# Mutations in a minibinder against a TetR family regulator

The target was a putative transcriptional regulator of the TetR family, from Actinomycetes.

Target sequence: MAGRNAPGPVLGARVAGVIDGGVRVATIVSKEQYFEAALSVLADGGFKSLNIGVMCRRLGVTSGSFYNYFGNWEGFVRALLEYWEGRQNEVLRGTEFGSGDAHADLEMLRDITAGLDHAAEAAIRAWSMNDELVRTMLTRVDENRYKTTRRTIQGIVDDESTATALADLGTAMLFGYQQMVSSGRKVDRTRMFDDFVRFVMMSSMFGRSS

Starting binder sequence: MEKEAKKLYKKAKKLLKKVEGDPELYDAMKKLIDMVAEEVEDNELQKSIFRLLIKFLEKYIEMKKKQ

Predicted starting complex, target first:
Amino acid sequence: MAGRNAPGPVLGARVAGVIDGGVRVATIVSKEQYFEAALSVLADGGFKSLNIGVMCRRLGVTSGSFYNYFGNWEGFVRALLEYWEGRQNEVLRGTEFGSGDAHADLEMLRDITAGLDHAAEAAIRAWSMNDELVRTMLTRVDENRYKTTRRTIQGIVDDESTATALADLGTAMLFGYQQMVSSGRKVDRTRMFDDFVRFVMMSSMFGRSS
Amino acid sequence: MEKEAKKLYKKAKKLLKKVEGDPELYDAMKKLIDMVAEEVEDNELQKSIFRLLIKFLEKYIEMKKKQ
């Protein structure tokens, strides 16, 4: 193969419009812009609202760049799920530095959890009930979150069975909150997640239990 | 709800009544107990969490008696 030039810009979506008397310079739409558009559509209207046409209209492009990036719908979904999972894993890296203060680590985890895009995630959770690829990815995300949560709580409480049950409670609170978001119910998530932290700290004060 | 989980739920609700004098704790614990009963489908998980909440309420009630 002959040597290649320096990399040029990635070919993105082309702008579909033509200004009278000229052709506009094509706007490069990135893979990431497609992913963010998809997450916004999911948050607004759920997985049934998500399709190529909606995303392309939102981005102001024709579908050509979509097929160039992703090949087909299945290719896009796989890429989107990898993108979203990667972002969730990156968010958790902040709790892996270990401050030496388990309470501060738990508060950081609370703040990260409260700051998630719960509308998009609730849509992804609903989608997982209807799609094996989504379910498999979401299981990995949930498992990684559980592991981080349990490890953080184990730094606060000594009893292993108590740490497990508290991590289970935290997991159940997240899922329950997102089910409530899916059903349109309003919940004060800041207070809810603050109450969990308080409960963990109070549980450590009572010592071991059978 | 499974039979054992129902028993734990009822026990948690009985203990919850004993902390009505602390409205903030009562409200928080009631929300947790009800959410677990309504949203947690896994019977073993549900029982594990109810046992945790019961233990917490028992310890809290005991602590308040010593004051």

All structures and effects on binding described here were predicted by a model, and none was measured in an experiment.

## Round 1: E39H + I49Y + L52M

The triple mutation E39H + I49Y + L52M ranked lower than the starting sequence. It removed a negative charge from binder helix 2 and replaced two branched side chains on helix 3 with a bulky tyrosine and a flexible methionine. Neither sequence could be placed reliably on the target, so there were no contacts to explain the drop. The start remained the parent sequence.

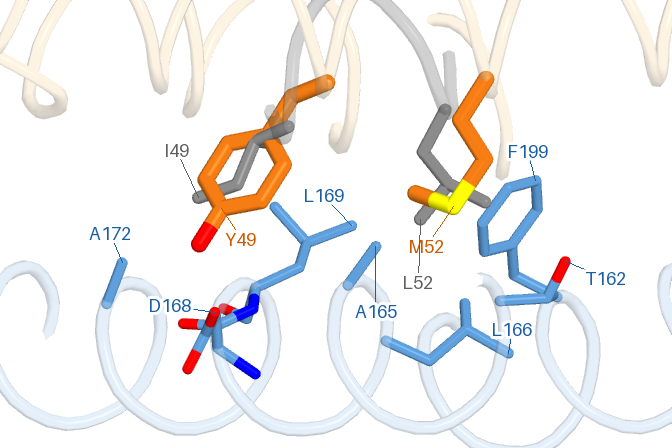
Binder mutations L52M and I49Y, with old side chains in gray, new ones in orange, and target residues including A165, L166, L169 and F199 in blue. Only one of the repeated predictions is pictured each time, with dashes for its possible hydrogen bonds; the text goes by what most predictions agree on, which may be fewer bonds.

## Round 2: A28G + F56E

A28G + F56E also ranked lower and was set aside. The binding geometry was uncertain both before and after. Glycine tends to destabilize a helix, and glutamate put a charge where a large hydrophobic ring had been, so either mutation could have been responsible.

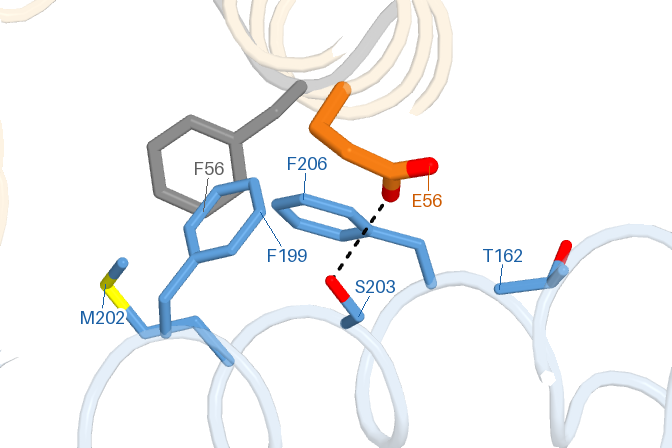
Binder mutation F56E with target residues T162, F199, M202, S203 and F206.

## Round 3: E24D

With E24D, the ranking was essentially unchanged. The mutation shortened an acidic side chain on binder helix 2 by one methylene group and preserved its charge. The binder still had no dependable position on the target, and the parent sequence stayed as it was.

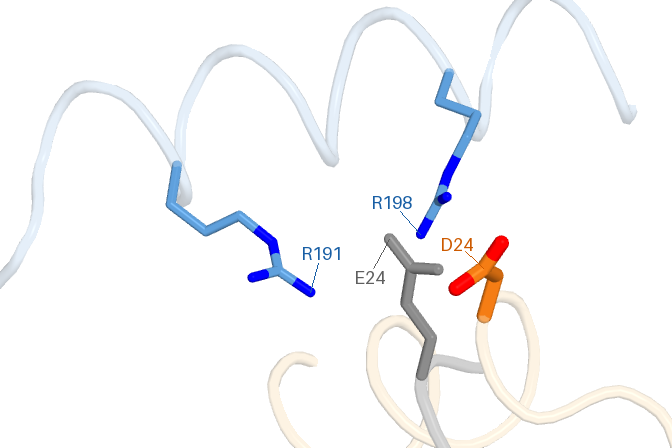
Binder mutation E24D with target residues R191 and R198.

## Round 4: K31R

K31R ranked higher than the parent sequence. With lysine at this helix 2 position the complex had been poorly defined, whereas with arginine an interface could be read. Binder R31 formed a salt bridge with target D195 and lay against target R191, despite their shared positive charge.

Arginine's flat guanidinium group can donate several hydrogen bonds to a carboxylate and can also stack against another arginine. That may be why it suited this charged patch better than lysine. K31R was carried forward.

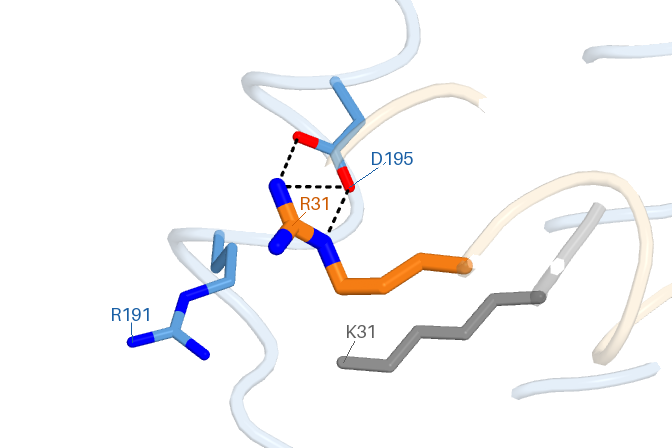
Binder mutation K31R with target residues R191 and D195.

## Round 5: F56L + M63W

The pair F56L + M63W, both on binder helix 3, ranked far higher. Binder F56 had rested against target F199, M202, S203 and F206, while the smaller L56 met target L166 instead. Binder M63 had touched only target F206. W63 kept that contact, extended onto target M205 and formed a hydrogen bond to its backbone.

The binder also moved on the target. Its L25 and A28 reached target F199, and A28 met target D195, while binder M35, I49 and L52 lost contact with target M173, L169 and L166, respectively. Tryptophan's broad ring and hydrogen bond donor offered a plausible reason for the gain, but the effects of the two mutations could not be separated. Both entered the parent sequence.

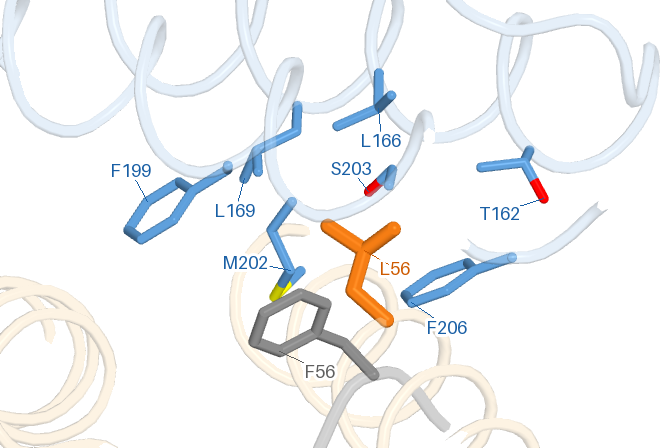
Binder mutation F56L with target residues including L166, F199, M202, S203 and F206.

## Round 6: L32I + L53V + Y60F

L32I + L53V + Y60F ranked far lower, although each substitution was chemically conservative. On binder helix 2, L32 had contacted target M173 and F199, and I32 kept M173 but exchanged F199 for D195. On helix 3, V53 only grazed target L169, against which L53 had been seated. Binder F60 retained the tyrosine's contact with target F206 but lost M202.

Elsewhere, binder V40 gained target G176 and binder L56 gained target A165 and F199, but binder A28 left F199 and the hydrogen bond from W63 disappeared. Several small losses of fit may have added up, with no single mutation identifiable as the cause. None was kept.

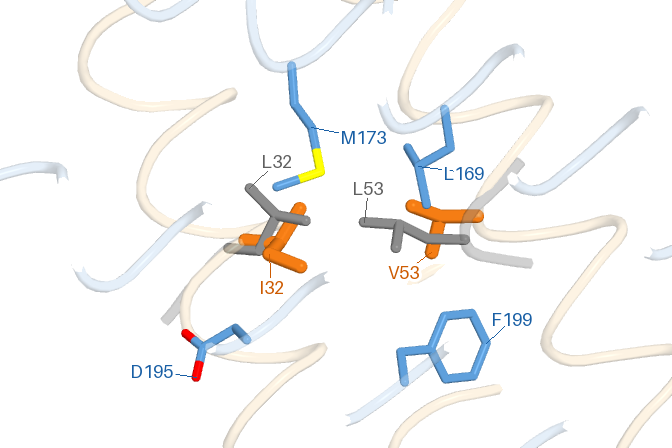
Binder mutations L32I and L53V with target residues L169, M173, D195 and F199.

## Round 7: M35F

On its own, M35F ranked far lower than the parent sequence. Binder M35, on helix 2, had touched target M180 and M192. The phenylalanine kept both and added target L169, A172 and M173.

This wider contact came with a change in the binder's position. Binder L45 gained target D168 and binder I49 gained target A165 and L169, but binder L25 and A28 came away from target F199, and A28 also left target D195. In this background, accommodating the rigid ring may have cost more elsewhere than it returned locally. The mutation was not retained.

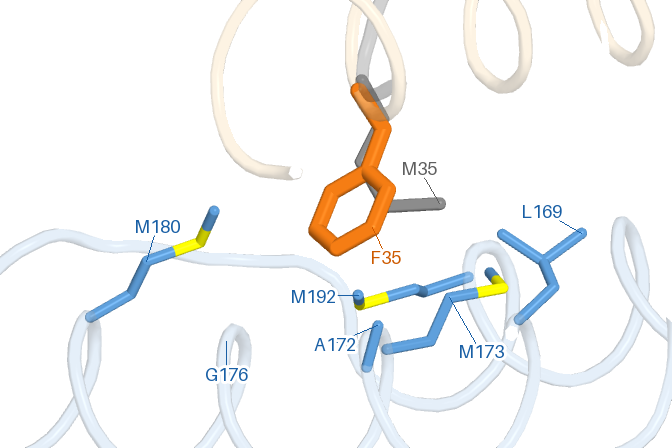
Binder mutation M35F, with the old binder superimposed on the new pose, among target residues L169, A172, M173, G176, M180 and M192.

## Round 8: L25V + M29Q + K59E

The variant carrying L25V + M29Q + K59E ranked far lower, and its placement on the target became uncertain. In the parent sequence, L25 and M29 on helix 2 had both leaned on target F199 and M202. Binder K59, on helix 3, had formed a salt bridge with target D159, hydrogen bonded to target T162 and touched target F206.

A shorter valine and a polar glutamine probably covered the hydrophobic patch less well, and glutamate could have been repelled by target D159. Their separate costs were unknown, and all three were discarded.

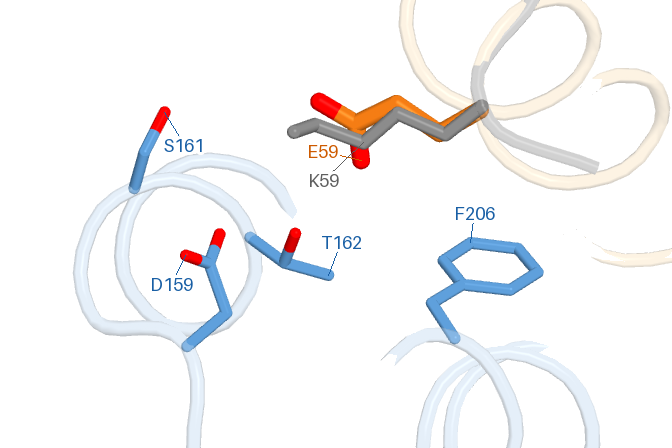
Binder mutation K59E, overlaid on the earlier design's pose, with target residues D159, S161, T162 and F206.

## Round 9: M35F + I49L

M35F + I49L ranked far lower as well. Binder F35 added target A172, M173 and G176 to the methionine's contacts with M180 and M192. On binder helix 3, I49 had touched target A172, whereas L49 touched target L169.

The binder shifted again, bringing its L52 to target L166 and its L56 to target S203. Binder L25, A28 and L45 lost target F199, D195 and A172, respectively. Adding I49L was therefore not enough to make F35 favorable, and the parent sequence was unchanged.

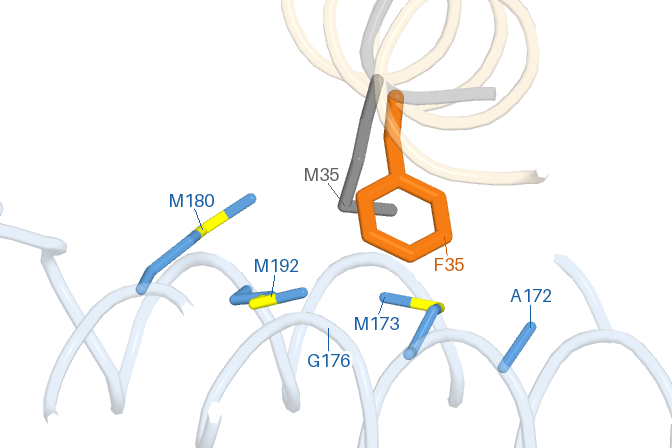
Binder mutation M35F, with the old binder superimposed on the new pose, beside target residues A172, M173, G176, M180 and M192.

## Round 10: M35F + I49L + L56F

Together, M35F + I49L + L56F ranked higher than the parent sequence. Binder F35 again spread beyond target M180 and M192 to A172, M173 and G176, and binder position 49 traded target A172 for D168 and L169. Returning binder position 56 to phenylalanine replaced its contact with target L166 by contacts with F199, M202, S203 and F206. As the binder moved, its L52 gained target L166 and F199 and its L45 gained target D168. Binder L25 and A28 lost target F199, and A28 also lost target D195.

This variant differed from that of round 9 only by L56F, so phenylalanine was clearly preferred there when F35 and L49 were present. A reasonable inference was that the arrangement adopted with F35 needed a larger side chain at 56 to fill the other end of the interface. The preference may have depended on that background, since L56 had been part of a large gain in round 5. All three mutations were carried forward.

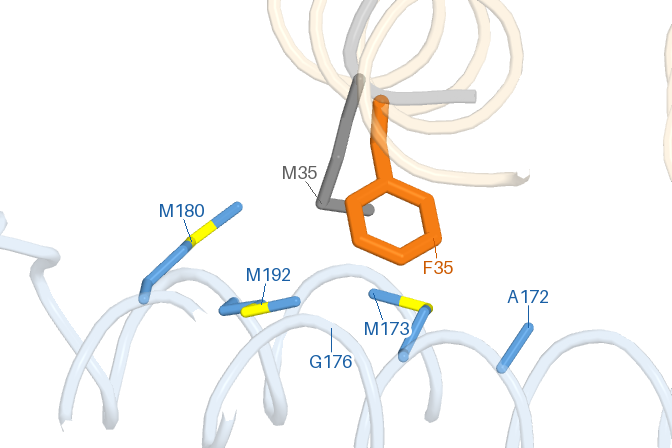
Binder mutation M35F and target residues A172, M173, G176, M180 and M192, with the old binder aligned to the new pose.

## Round 11: R31N + V40L + L49S

R31N + V40L + L49S ranked far lower than the new parent sequence. Binder N31 avoided the arginine's proximity to the positive charges of target R191 and R198, but it gave up the packing against R191 and made a hydrogen bond to target D195 in place of the salt bridge. In the binder loop, L40 made fuller contact with target A172 than valine had. Binder S49 lost target D168 and scarcely reached target L169.

Binder L52 also lost target L169, while binder L32 gained target D195. The missing charge pair and the poorer cover of L169 were both plausible causes of the drop. The variant was rejected.

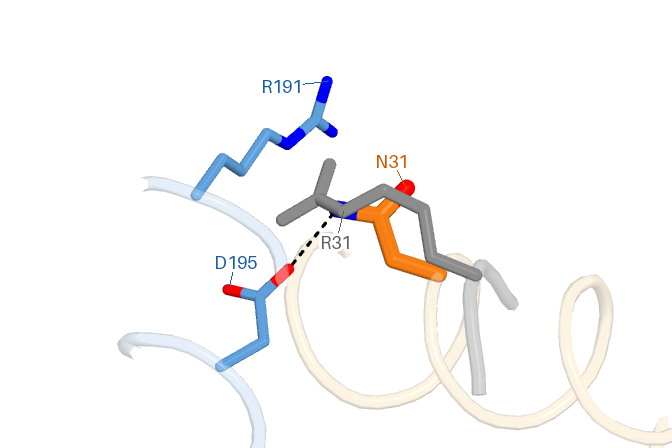
Binder mutation R31N with target residues R191 and D195.

## Round 12: L32R

The single mutation L32R ranked far lower and left the complex without a reliable geometry. Binder L32 had sat against target M173 and F199, both hydrophobic. Arginine had been favorable at neighboring position 31, where it paired with target D195, but at 32 it probably forced a charge into a nonpolar site. Leucine was retained.

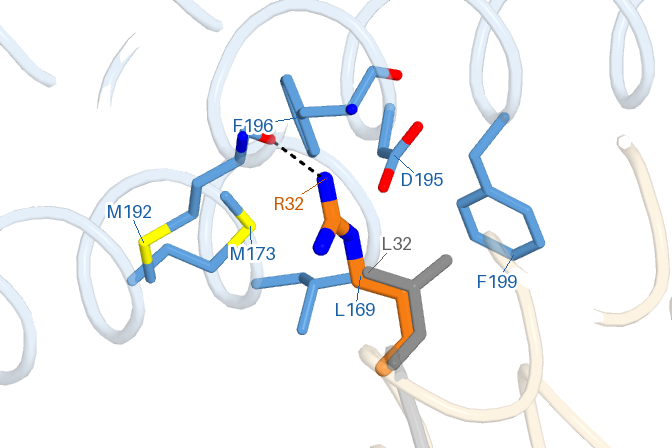
Binder mutation L32R with target residues including M173, M192, D195 and F199.

## Round 13: R31D + L52I + K59M

A far lower ranking followed R31D + L52I + K59M, and no trustworthy contacts could be assigned to the variant. In the parent sequence, R31 had paired with target D195, L52 had nestled among target A165, L166, L169 and F199, and K59 had touched target F206.

Aspartate at 31 may have repelled target D195, and isoleucine, which branches closer to the backbone, may have fitted the leucine's site poorly. K59M removed a charge, although that lysine no longer formed its earlier salt bridge. The round did not distinguish these effects, and none of the mutations was adopted.

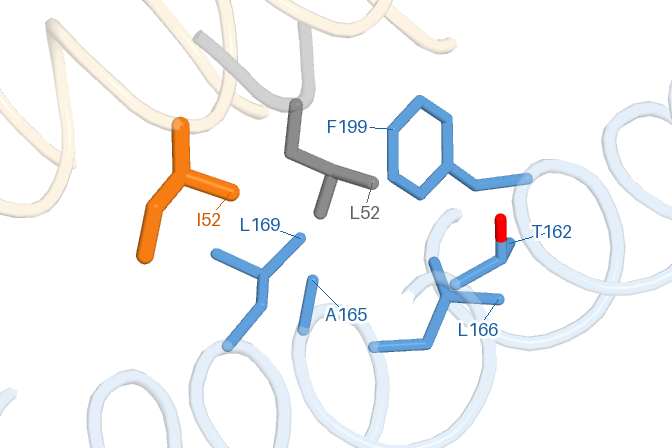
Binder mutation L52I with target residues T162, A165, L166, L169 and F199.

## Round 14: M29I + K55R + W63M

M29I + K55R + W63M ranked about level with the parent sequence. Binder I29 preserved the methionine's contact with target F199. Binder K55 had only brushed target D159 and T162, and R55 made no consistent contact. Binder M63 kept target F206 but lost M205, while binder L32 gained target D195.

These positions appeared to tolerate substitutions that preserved hydrophobicity or charge, although opposing effects could have cancelled. The result also suggested that W63 was not essential in this background, where it already lacked the hydrogen bond seen in round 5. The parent sequence was kept.

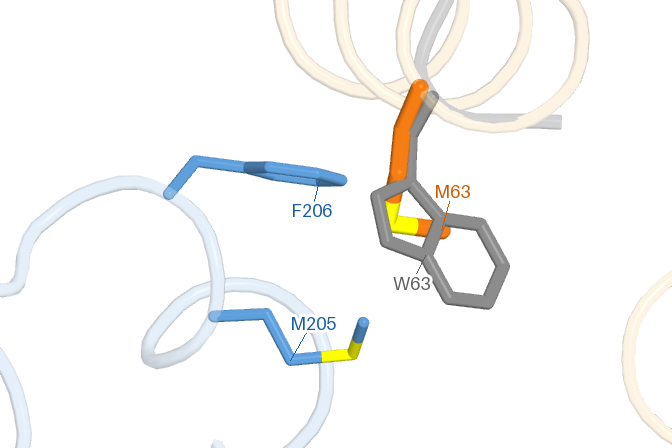
Binder mutation W63M with target residues M205 and F206.

## Round 15: L52K

L52K ranked far lower, and the binder no longer had a well-defined place on the target. Binder L52 had bridged target A165, L166 and L169 on one side and F199 on the other. Burying a lysine there would mean stripping water from its charged amine, which probably explained the loss. The mutation was discarded.

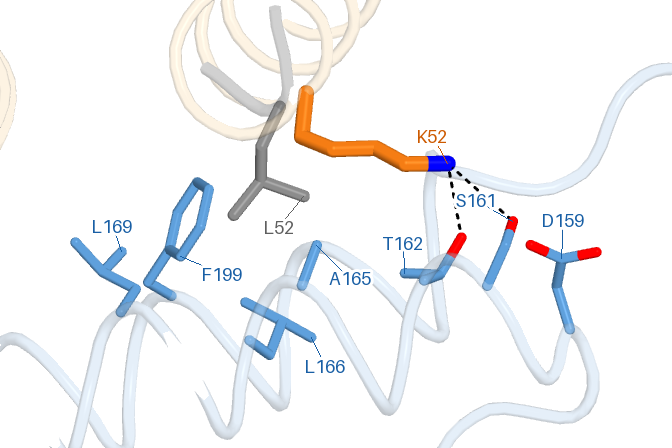
Binder mutation L52K with target residues including A165, L166, L169 and F199.

## Round 16: F35L + V40F + Y60I

The combination F35L + V40F + Y60I ranked far lower, with a binding geometry too uncertain to interpret. Binder F35 had covered target A172, M173, G176, M180 and M192, binder V40 had just reached target A172, and binder Y60 had rested on target F206.

Replacing two aromatic rings with smaller side chains may have left gaps, while the new ring in the loop may have crowded the interface. No one mutation could be blamed, and the parent sequence stood.

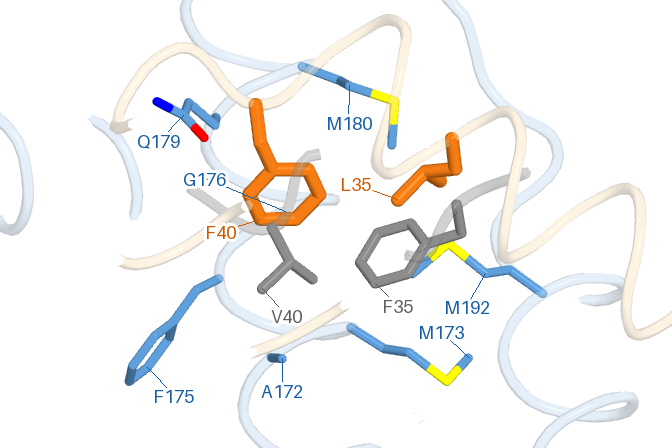
Binder mutations F35L and V40F with target residues including A172, M173, G176, M180 and M192.

## The highest-ranked design

The best design was the sequence from round 10, which ranked far higher than the start and had a confidently predicted interface. It carried K31R + M35F + I49L + M63W, with position 56 back at its starting phenylalanine.

Final binder sequence: MEKEAKKLYKKAKKLLKKVEGDPELYDAMKRLIDFVAEEVEDNELQKSLFRLLIKFLEKYIEWKKKQ

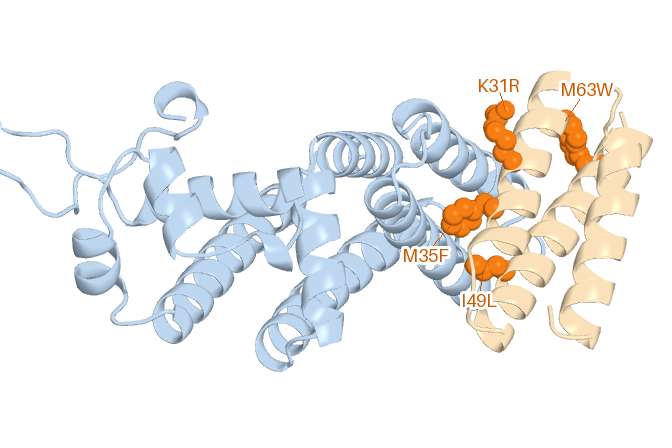
The whole final complex, with the target in pale blue, the binder in pale orange and the side chains that differ from the start as orange spheres.

## What the predictions favored

The predictions favored a broad hydrophobic face on binder helices 2 and 3. At its center were L32, against target M173 and F199, and L52, against target A165, L166, L169 and F199, with binder L49 and L53 alongside. Aromatic rings flanked this center, with binder F35 over the target patch around M173 and M180, and binder F56 over target F199, M202, S203 and F206. F35 was favorable only in the variant that also had F56 and L49, so these positions were best judged together. Binder Y60 and W63 extended the cover of target F206, although methionine at 63 was tolerated in one combination.

At the polar edge, the predictions favored arginine at binder position 31, paired with target D195. Binder E39 formed another salt bridge, with target R185, but was never tested alone.

The clearest thing to avoid was a positive charge at binder position 32 or 52. Combinations that removed R31, or that made interface leucines smaller, polar or differently branched, also ranked far lower. Extra contacts at one position did not ensure better predicted binding when the rest of the binder moved and gave up contacts elsewhere.